Nanobody designs against an HMA domain-containing protein

The target was an HMA domain-containing protein from Actinomycetota.

Target sequence: MSTSFVVEEAGCESCAALVRESLEPLGTVESVEIDEAADVSRVVLSGAVTEAEVGAALAEASEGVGHAYRVRPGSWSD

Starting nanobody, numbered sequentially along the chain: QVQLQESGGGLVQAGGSLRLSCAASGTISNIRRTGWYRQAPGKEREFVAAILKRGTTLYADSVKGRFTISRDNAKNTVYLQMNSLKPEDTAVYYCAVSVFIPLTRSFDRYWGQGTQVTVSS

The predicted pose of the binder on its target:
């Protein structure tokens, strides 16, 4: 089962890497596709995850990085 | 549970150095990040530095180039080397860890008791 969503403020390689690492406890990160122009990463996770769980992981990942990573409203698809 | 013991605080003159230690014990296998935070009187606690499970280090802009976070996995201890200290670095420094709790699928944070750092001019 795959879940997809868009992470705001995550359009760089280091941002995508940090997002991937922060989500690893929740499930298998299938892909993180960077859209530099839109300043987002498009994530596909496998496993039973909720938007609240991902939100919490992204909030923690945002400490000290100068970005506010969050799931783009309306982008969650499972 | 995780217990944290900070040490290494004290009084130092401006320009000096201190090394803070944060020793972790208990259920340490689930630690995802270890961070240092500080709180000056009358101010909110602020992020200083963190080291993530895979070794990525993060720093607040105010300490970049002066502070270095590192980890000794054999001792389950994280260090904050503070060089070129300034009076504005005066604060209580707290170690904190973030853990992932598999049963509840949630992130928890555990804090140390804090250690005072005072930088005189």
């Amino acid at each position: 089962m795959s879940t997809s969503f868009v992470v705001e403020e995550a359009g760089c390689e280091s941002c995508a890497a940090l997002v991937r690492e922060s989500l690893e406890p929740l499930g298998t990160v299938e892909s993180v596709e960077i859209d530099e122009a839109a300043d987002v990463s498009r994530v596909v996770l496998s496993g039973a995850v909720t938007e609240a769980e991902v939100g919490a992981a992204l909030a923690e990942a945002s400490e000290g990085v100068g970005h506010a990573y969050r799931v783009r409203p309306g982008s969650w698809s499972d | 549970q995780v217990q944290l013991q900070e040490s290494g605080g004290g009084l130092v003159q401006a320009g000096g150095s201190l090394r803070l230690s944060c020793a972790a014990s208990g259920t340490i296998s689930n630690i995802r990040r270890t961070g240092w935070y500080r709180q000056a009187p009358g101010k909110e606690r602020e992020f200083v530095a963190a080291i993530l499970k895979r070794g990525t280090t993060l720093y607040a802009d105010s300490v970049k180039g002066r502070f270095t976070i590192s980890r000794d996995n054999a001792k389950n201890t994280v260090y904050l080397q503070m060089n070129s200290l300034k009076p504005e670095d005066t604060a209580v420094y707290y170690c904190a860890v973030s853990v992932f709790i598999p049963l509840t699928r949630s992130f928890d944070r555990y804090w140390g008791q804090g250690t005072q750092v005072t930088v005189s001019s």

All structures and binding effects here were computed, so however plausible, they remain unmeasured predictions.

1. Changing phenylalanine 100 to glycine and threonine 104 to serine, both in CDR3, gave a predicted loss. Phe100 had rested against the target's Pro25 and Leu26; glycine made no lasting contact, and the nanobody shifted. Neither side chain at 104 engaged the target, so the missing ring was the likelier cause.

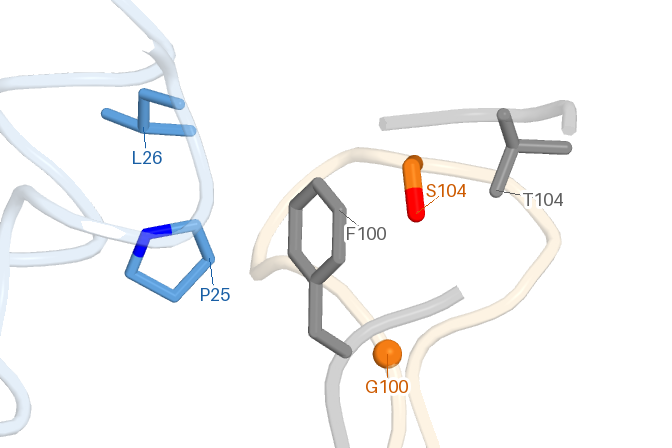
Phenylalanine 100 to glycine and threonine 104 to serine near the target's Pro25 and Leu26, with old side chains gray, new ones orange and target residues blue. Each close-up shows one of several predicted models, with close polar atoms joined by dashes; the text follows the consensus of the predictions, so the two can differ.

2. With leucine 58 to glycine in CDR2 and arginine 105 to asparagine in CDR3, the design was expected to be a far weaker binder. It could not be placed reliably. Leu58 had contacted the target's Val65, while Arg105 had hydrogen-bonded to the target backbone at Leu26 and Ala48 and paired with Glu53. Shortening either could have mattered.

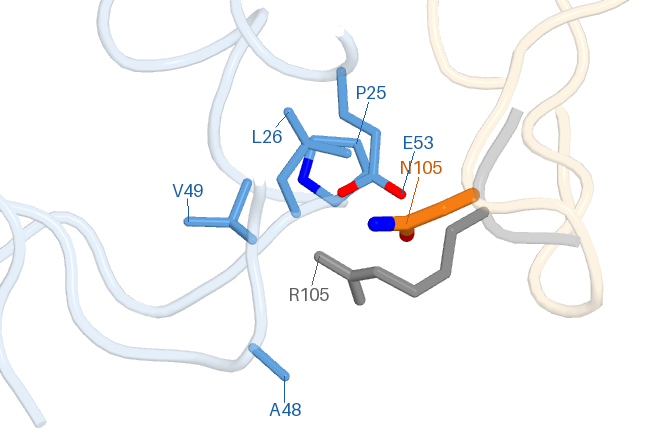
Arginine 105 to asparagine near the target's Leu26, Ala48 and Glu53.

3. Arginine 33 to tyrosine in CDR1 and lysine 53 to arginine in CDR2 performed about like the starting design in silico. In a shifted pose, Tyr33 gave up a salt bridge to the target's Glu63 but met Leu18 and hydrogen-bonded to Glu60. Arg53 paired with the target's Glu24, so gains and losses may have cancelled.

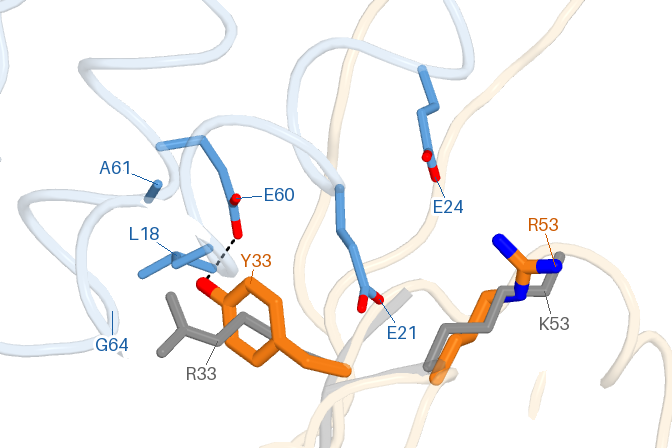
Arginine 33 to tyrosine and lysine 53 to arginine near the target's Leu18, Glu24 and Glu60, with the old binder laid onto the new pose.

4. Replacing arginine 32 and phenylalanine 107 with tryptophan was computed to be roughly neutral. In CDR1, Trp32 traded a hydrogen bond to the target's Glu21 backbone for packing against Glu21, Ser22 and Glu60. In CDR3, Trp107 kept the target's Ala57 and Glu60 and exchanged Pro25 for Ala56. The larger rings apparently redistributed contact without net benefit.

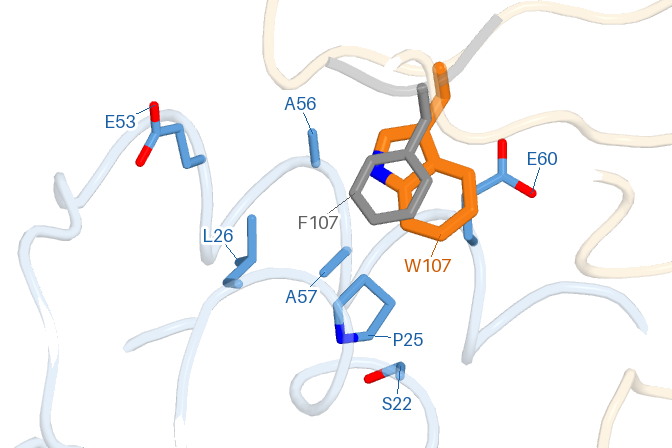
Phenylalanine 107 to tryptophan near the target's Pro25, Ala56, Ala57 and Glu60.

5. Lysine 53 to tyrosine with phenylalanine 100 to methionine underperformed in silico. Lys53 had only grazed the target's Glu21, and Tyr53 hydrogen-bonded to it through its own backbone. Met100, however, kept the target's Pro25 and lost Leu26, suggesting that a flexible chain covered this nonpolar patch less well than a ring.

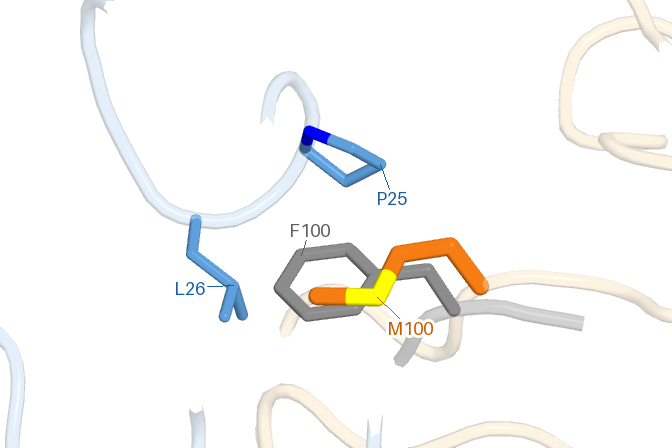
Phenylalanine 100 to methionine near the target's Pro25 and Leu26.

6. Leucine 58 to arginine and serine 98 to asparagine left predicted binding about unchanged. Arg58 lay against the target's Val65 as leucine had, presumably using its aliphatic stem. In CDR3, Asn98 preserved serine's hydrogen bond to the target's Glu60 and added some packing there.

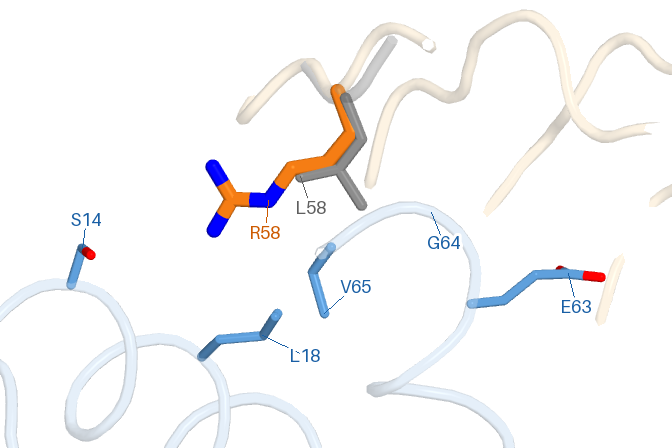
Leucine 58 to arginine near the target's Leu18 and Val65.

7. The model saw little difference after arginine 32 to isoleucine and lysine 53 to asparagine. Ile32 lost the hydrogen bond to the target's Glu21 and only brushed Pro25, while the backbone of Asn53 gained a bond to Glu21. Arg32 thus seemed dispensable in this setting.

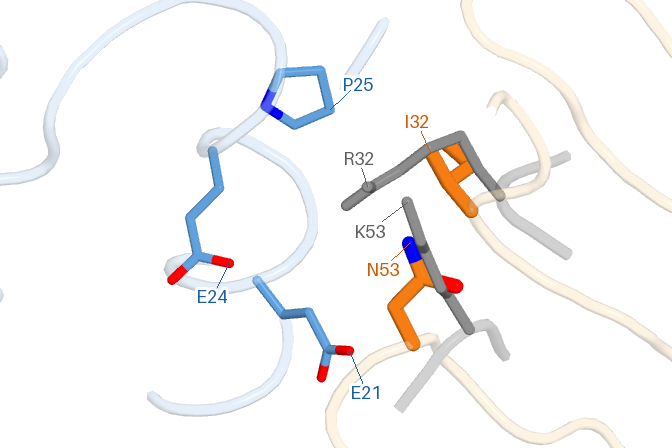
Arginine 32 to isoleucine and lysine 53 to asparagine near the target's Glu21 and Pro25.

8. Leucine 52 to isoleucine and leucine 58 to phenylalanine, both in CDR2, produced a predicted gain. Leu52 had touched only the target's Glu21, whereas Ile52 also reached Ala17 and Leu18. Phe58 moved from the target's Val65 to Ser14 and Leu18. Together they probably buried more of this helix's nonpolar face, outweighing some lost hydrogen bonds. Both were carried forward in what became the current lead.

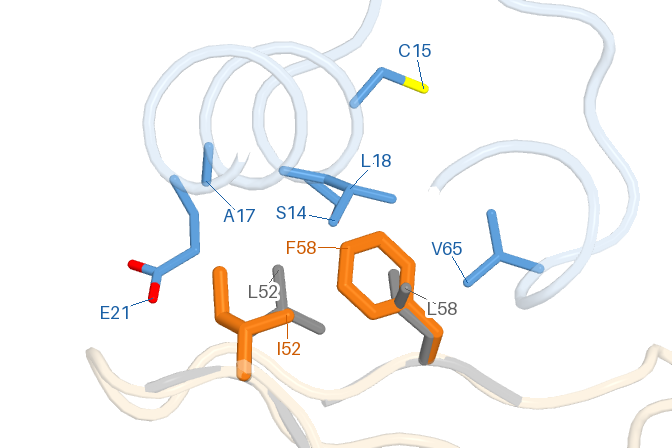
Leucine 52 to isoleucine and leucine 58 to phenylalanine near the target's Ser14, Ala17 and Leu18, with the old binder laid onto the new pose.

9. Phenylalanine 100 to methionine with arginine 105 to phenylalanine was computed to be unfavorable against the current lead. The pose shifted, taking Met100 to the target's Leu18 and Phe105 to a different patch that included Cys12, Cys15 and His67. Those contacts apparently could not make up for leaving the target's Pro25, Leu26 and Glu53; an uncharged ring cannot reproduce arginine's salt bridge.

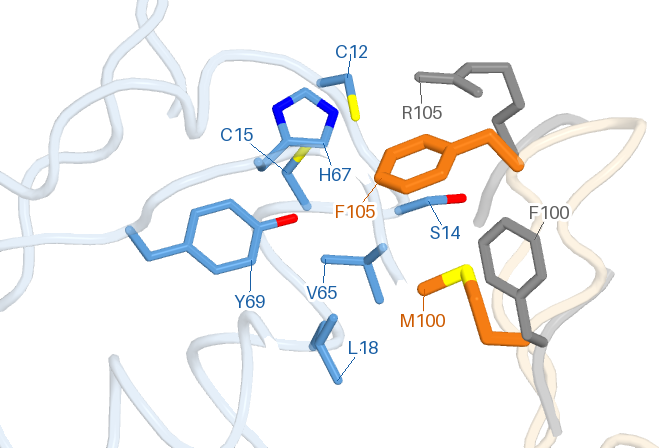
Arginine 105 to phenylalanine and phenylalanine 100 to methionine near the target's Cys12, Cys15, Leu18 and His67, with the old binder laid onto the new pose.

10. Combining lysine 53 to leucine with phenylalanine 100 to methionine made the design less likely to bind, by the model. Leu53 formed the backbone bond to the target's Glu21, and Met100 again held Pro25 without Leu26. Methionine had now accompanied a loss with different partner replacements, which implicated it without isolating it.

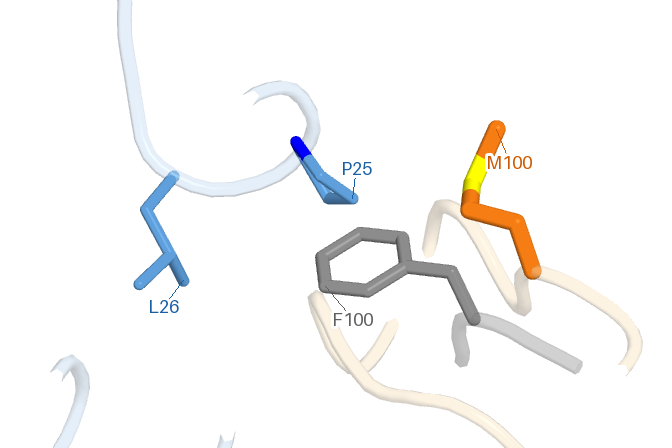
Phenylalanine 100 to methionine beside the target's Pro25 and Leu26.

11. A large predicted loss followed serine 98 to lysine and arginine 105 to proline. No dependable pose emerged. Proline could not supply Arg105's hydrogen bonds or its salt bridge to the target's Glu53, and lysine may have been too long for serine's place beside the target's Glu60.

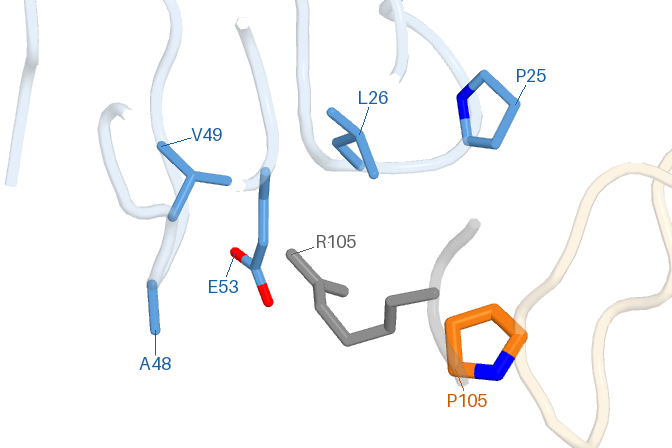
Arginine 105 to proline near the target's Leu26, Ala48 and Glu53.

12. Alanine 50 to glycine in CDR2 and serine 98 to arginine underperformed heavily in silico. Position 50 made no stable contact either way. Arg98 lay against the target's Glu60 and Ala61 without serine's hydrogen bond, and the nanobody's Arg33 lost its salt bridge to Glu60. Crowding between the arginines seemed plausible, though glycine might also have loosened the fold.

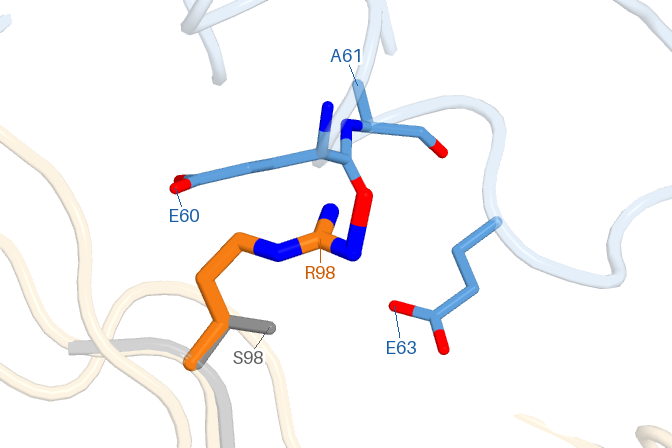
Serine 98 to arginine near the target's Glu60, Ala61 and Glu63.

13. Arginine 33 to histidine with phenylalanine 107 to alanine was expected to give a much weaker binder. The complex was too uncertain to assign contacts. Arg33 had reached the target's Leu18, Ser22, Glu60 and Ala61, and Phe107 had covered Ser22, Ala57 and Glu60. Since tyrosine had been tolerated at 33, removing the ring at 107 was the stronger suspect.

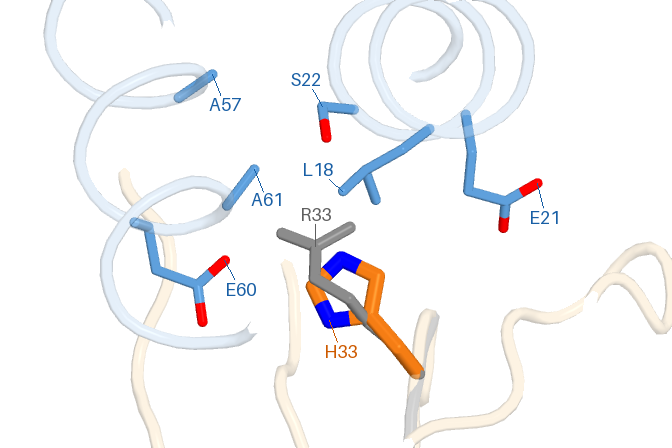
Arginine 33 to histidine near the target's Leu18, Ser22 and Glu60, with the variant laid onto the earlier design's pose.

14. Threonine 56 to serine in CDR2 and phenylalanine 107 to isoleucine were together computed to be unfavorable. Ser56 lost threonine's contact with the target's Ala17, and Ile107 kept Ala57 and Glu60 but no longer reached Ser22. Both side chains were smaller, and the pose shifted, perhaps because the fit had slackened.

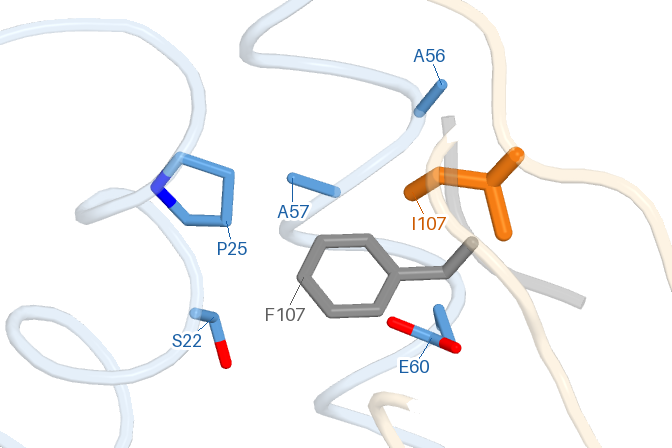
Phenylalanine 107 to isoleucine near the target's Ser22, Ala57 and Glu60.

15. Lysine 53 to phenylalanine with phenylalanine 107 to tyrosine outperformed the current lead in silico. Tyr107 retained the ring's packing and added a hydrogen bond to the target's Ser22 backbone, presumably through its hydroxyl. Phe53 made a backbone bond to the target's Glu21, and neighboring Arg54 also engaged Glu21. Every replacement at 53 had made that bond, so tyrosine was the more distinctive change. Both entered the current lead.

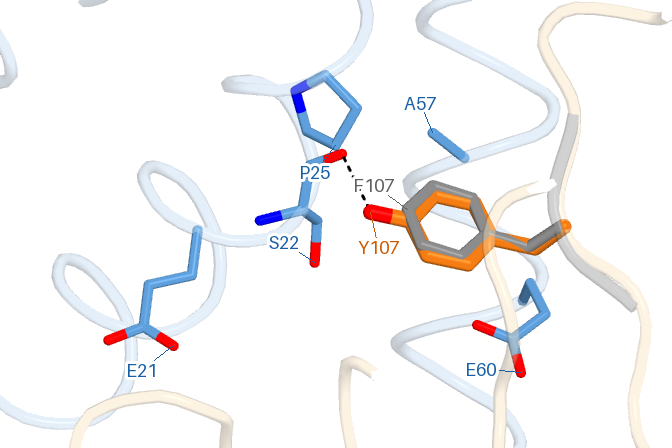
Phenylalanine 107 to tyrosine near the target's Ser22, Ala57 and Glu60.

16. Arginine 54 to phenylalanine and phenylalanine 100 to tyrosine brought a predicted loss. Phe54 still touched the target's Glu21 but forfeited arginine's backbone hydrogen bond and its salt bridges to Glu21 and Glu24. Tyr100 kept the target's Pro25 and Leu26, so the missing charge beside those glutamates was the readier explanation.

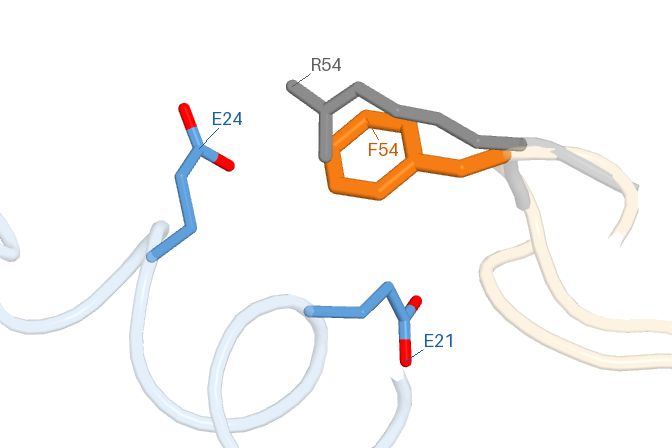
Arginine 54 to phenylalanine near the target's Glu21 and Glu24.

17. Changing phenylalanine 58 and tyrosine 107 to tryptophan made binding far less likely, by the model. Trp58 met the same target residues as before, Ser14, Leu18 and Val65, while Trp107 lost the bond to Ser22 and moved toward Pro25. The added bulk may have strained the fit, but tryptophan at 107 had been tolerated earlier, and the contacts did not fully explain so large a drop.

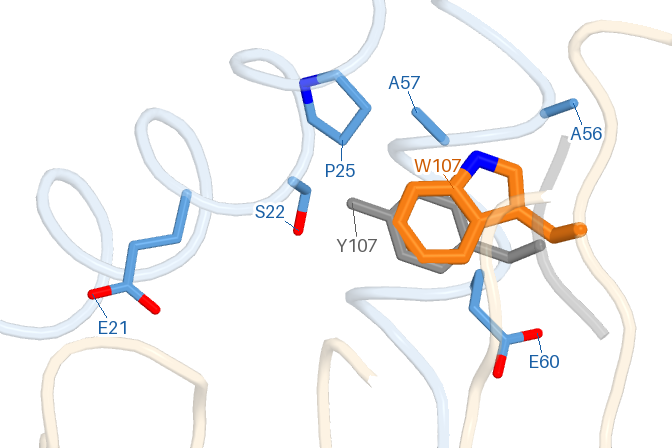
Tyrosine 107 to tryptophan near the target's Ser22, Pro25, Ala57 and Glu60.

18. With arginine 33 to serine and tyrosine 59 to histidine in CDR2, the design was expected to be a stronger binder. Ser33 gave up contacts with the target's Leu18, Glu60 and Ala61, and position 59 stayed out of contact. The nanobody's Ser98 gained packing against Glu60, perhaps given more room, but the contacts left the gain largely unexplained. Both replacements were kept.

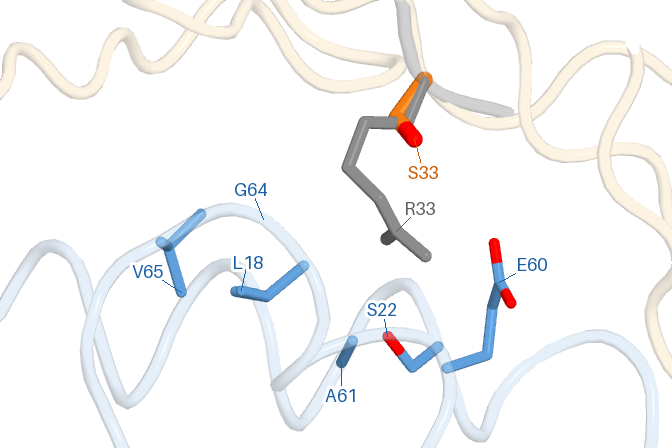
Arginine 33 to serine near the target's Leu18, Glu60 and Ala61.

Design 18 was the best overall, with a confidently modelled interface and a large predicted gain over the start. It carried Ser33, Ile52, Phe53, Phe58, His59 and Tyr107.

Final sequence: QVQLQESGGGLVQAGGSLRLSCAASGTISNIRSTGWYRQAPGKEREFVAAIIFRGTTFHADSVKGRFTISRDNAKNTVYLQMNSLKPEDTAVYYCAVSVFIPLTRSYDRYWGQGTQVTVSS

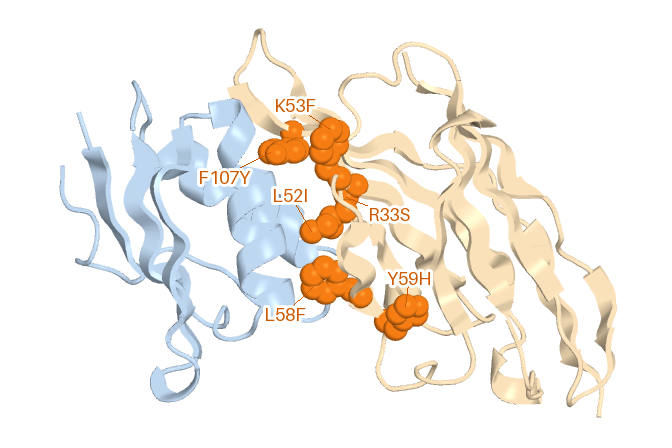
The final complex, with the target pale blue, the binder pale orange and side chains that differ from the start as orange spheres.

For this target, the predictions favored nonpolar cover on the helical surface, supported by well-placed arginines. The binder's Ile52 and Phe58 covered the target's Leu18 and its neighbors, and framework Tyr37 and Phe47 lay on the target's Gly64 loop. The binder's Phe100 suited the target's Pro25 and Leu26, while Tyr107 combined packing on Ala57 and Glu60 with a hydrogen bond to Ser22.

The preferred designs also kept binder Arg54 at the target's Glu21 and Glu24, Arg105 at Glu53 and the nearby backbone, and a small polar residue at binder position 98 beside Glu60. Binder Arg109 paired with that glutamate too, but was never varied. Binder positions 32 and 53 appeared tolerant, and 33 did not need its charge.

The predictions argued against long basic side chains at binder position 98, glycine or methionine at 100, nonaromatic residues at 107, tryptophans at both 58 and 107, and replacing Arg54 or Arg105. Because replacements always came in pairs, each single-position preference remained an inference.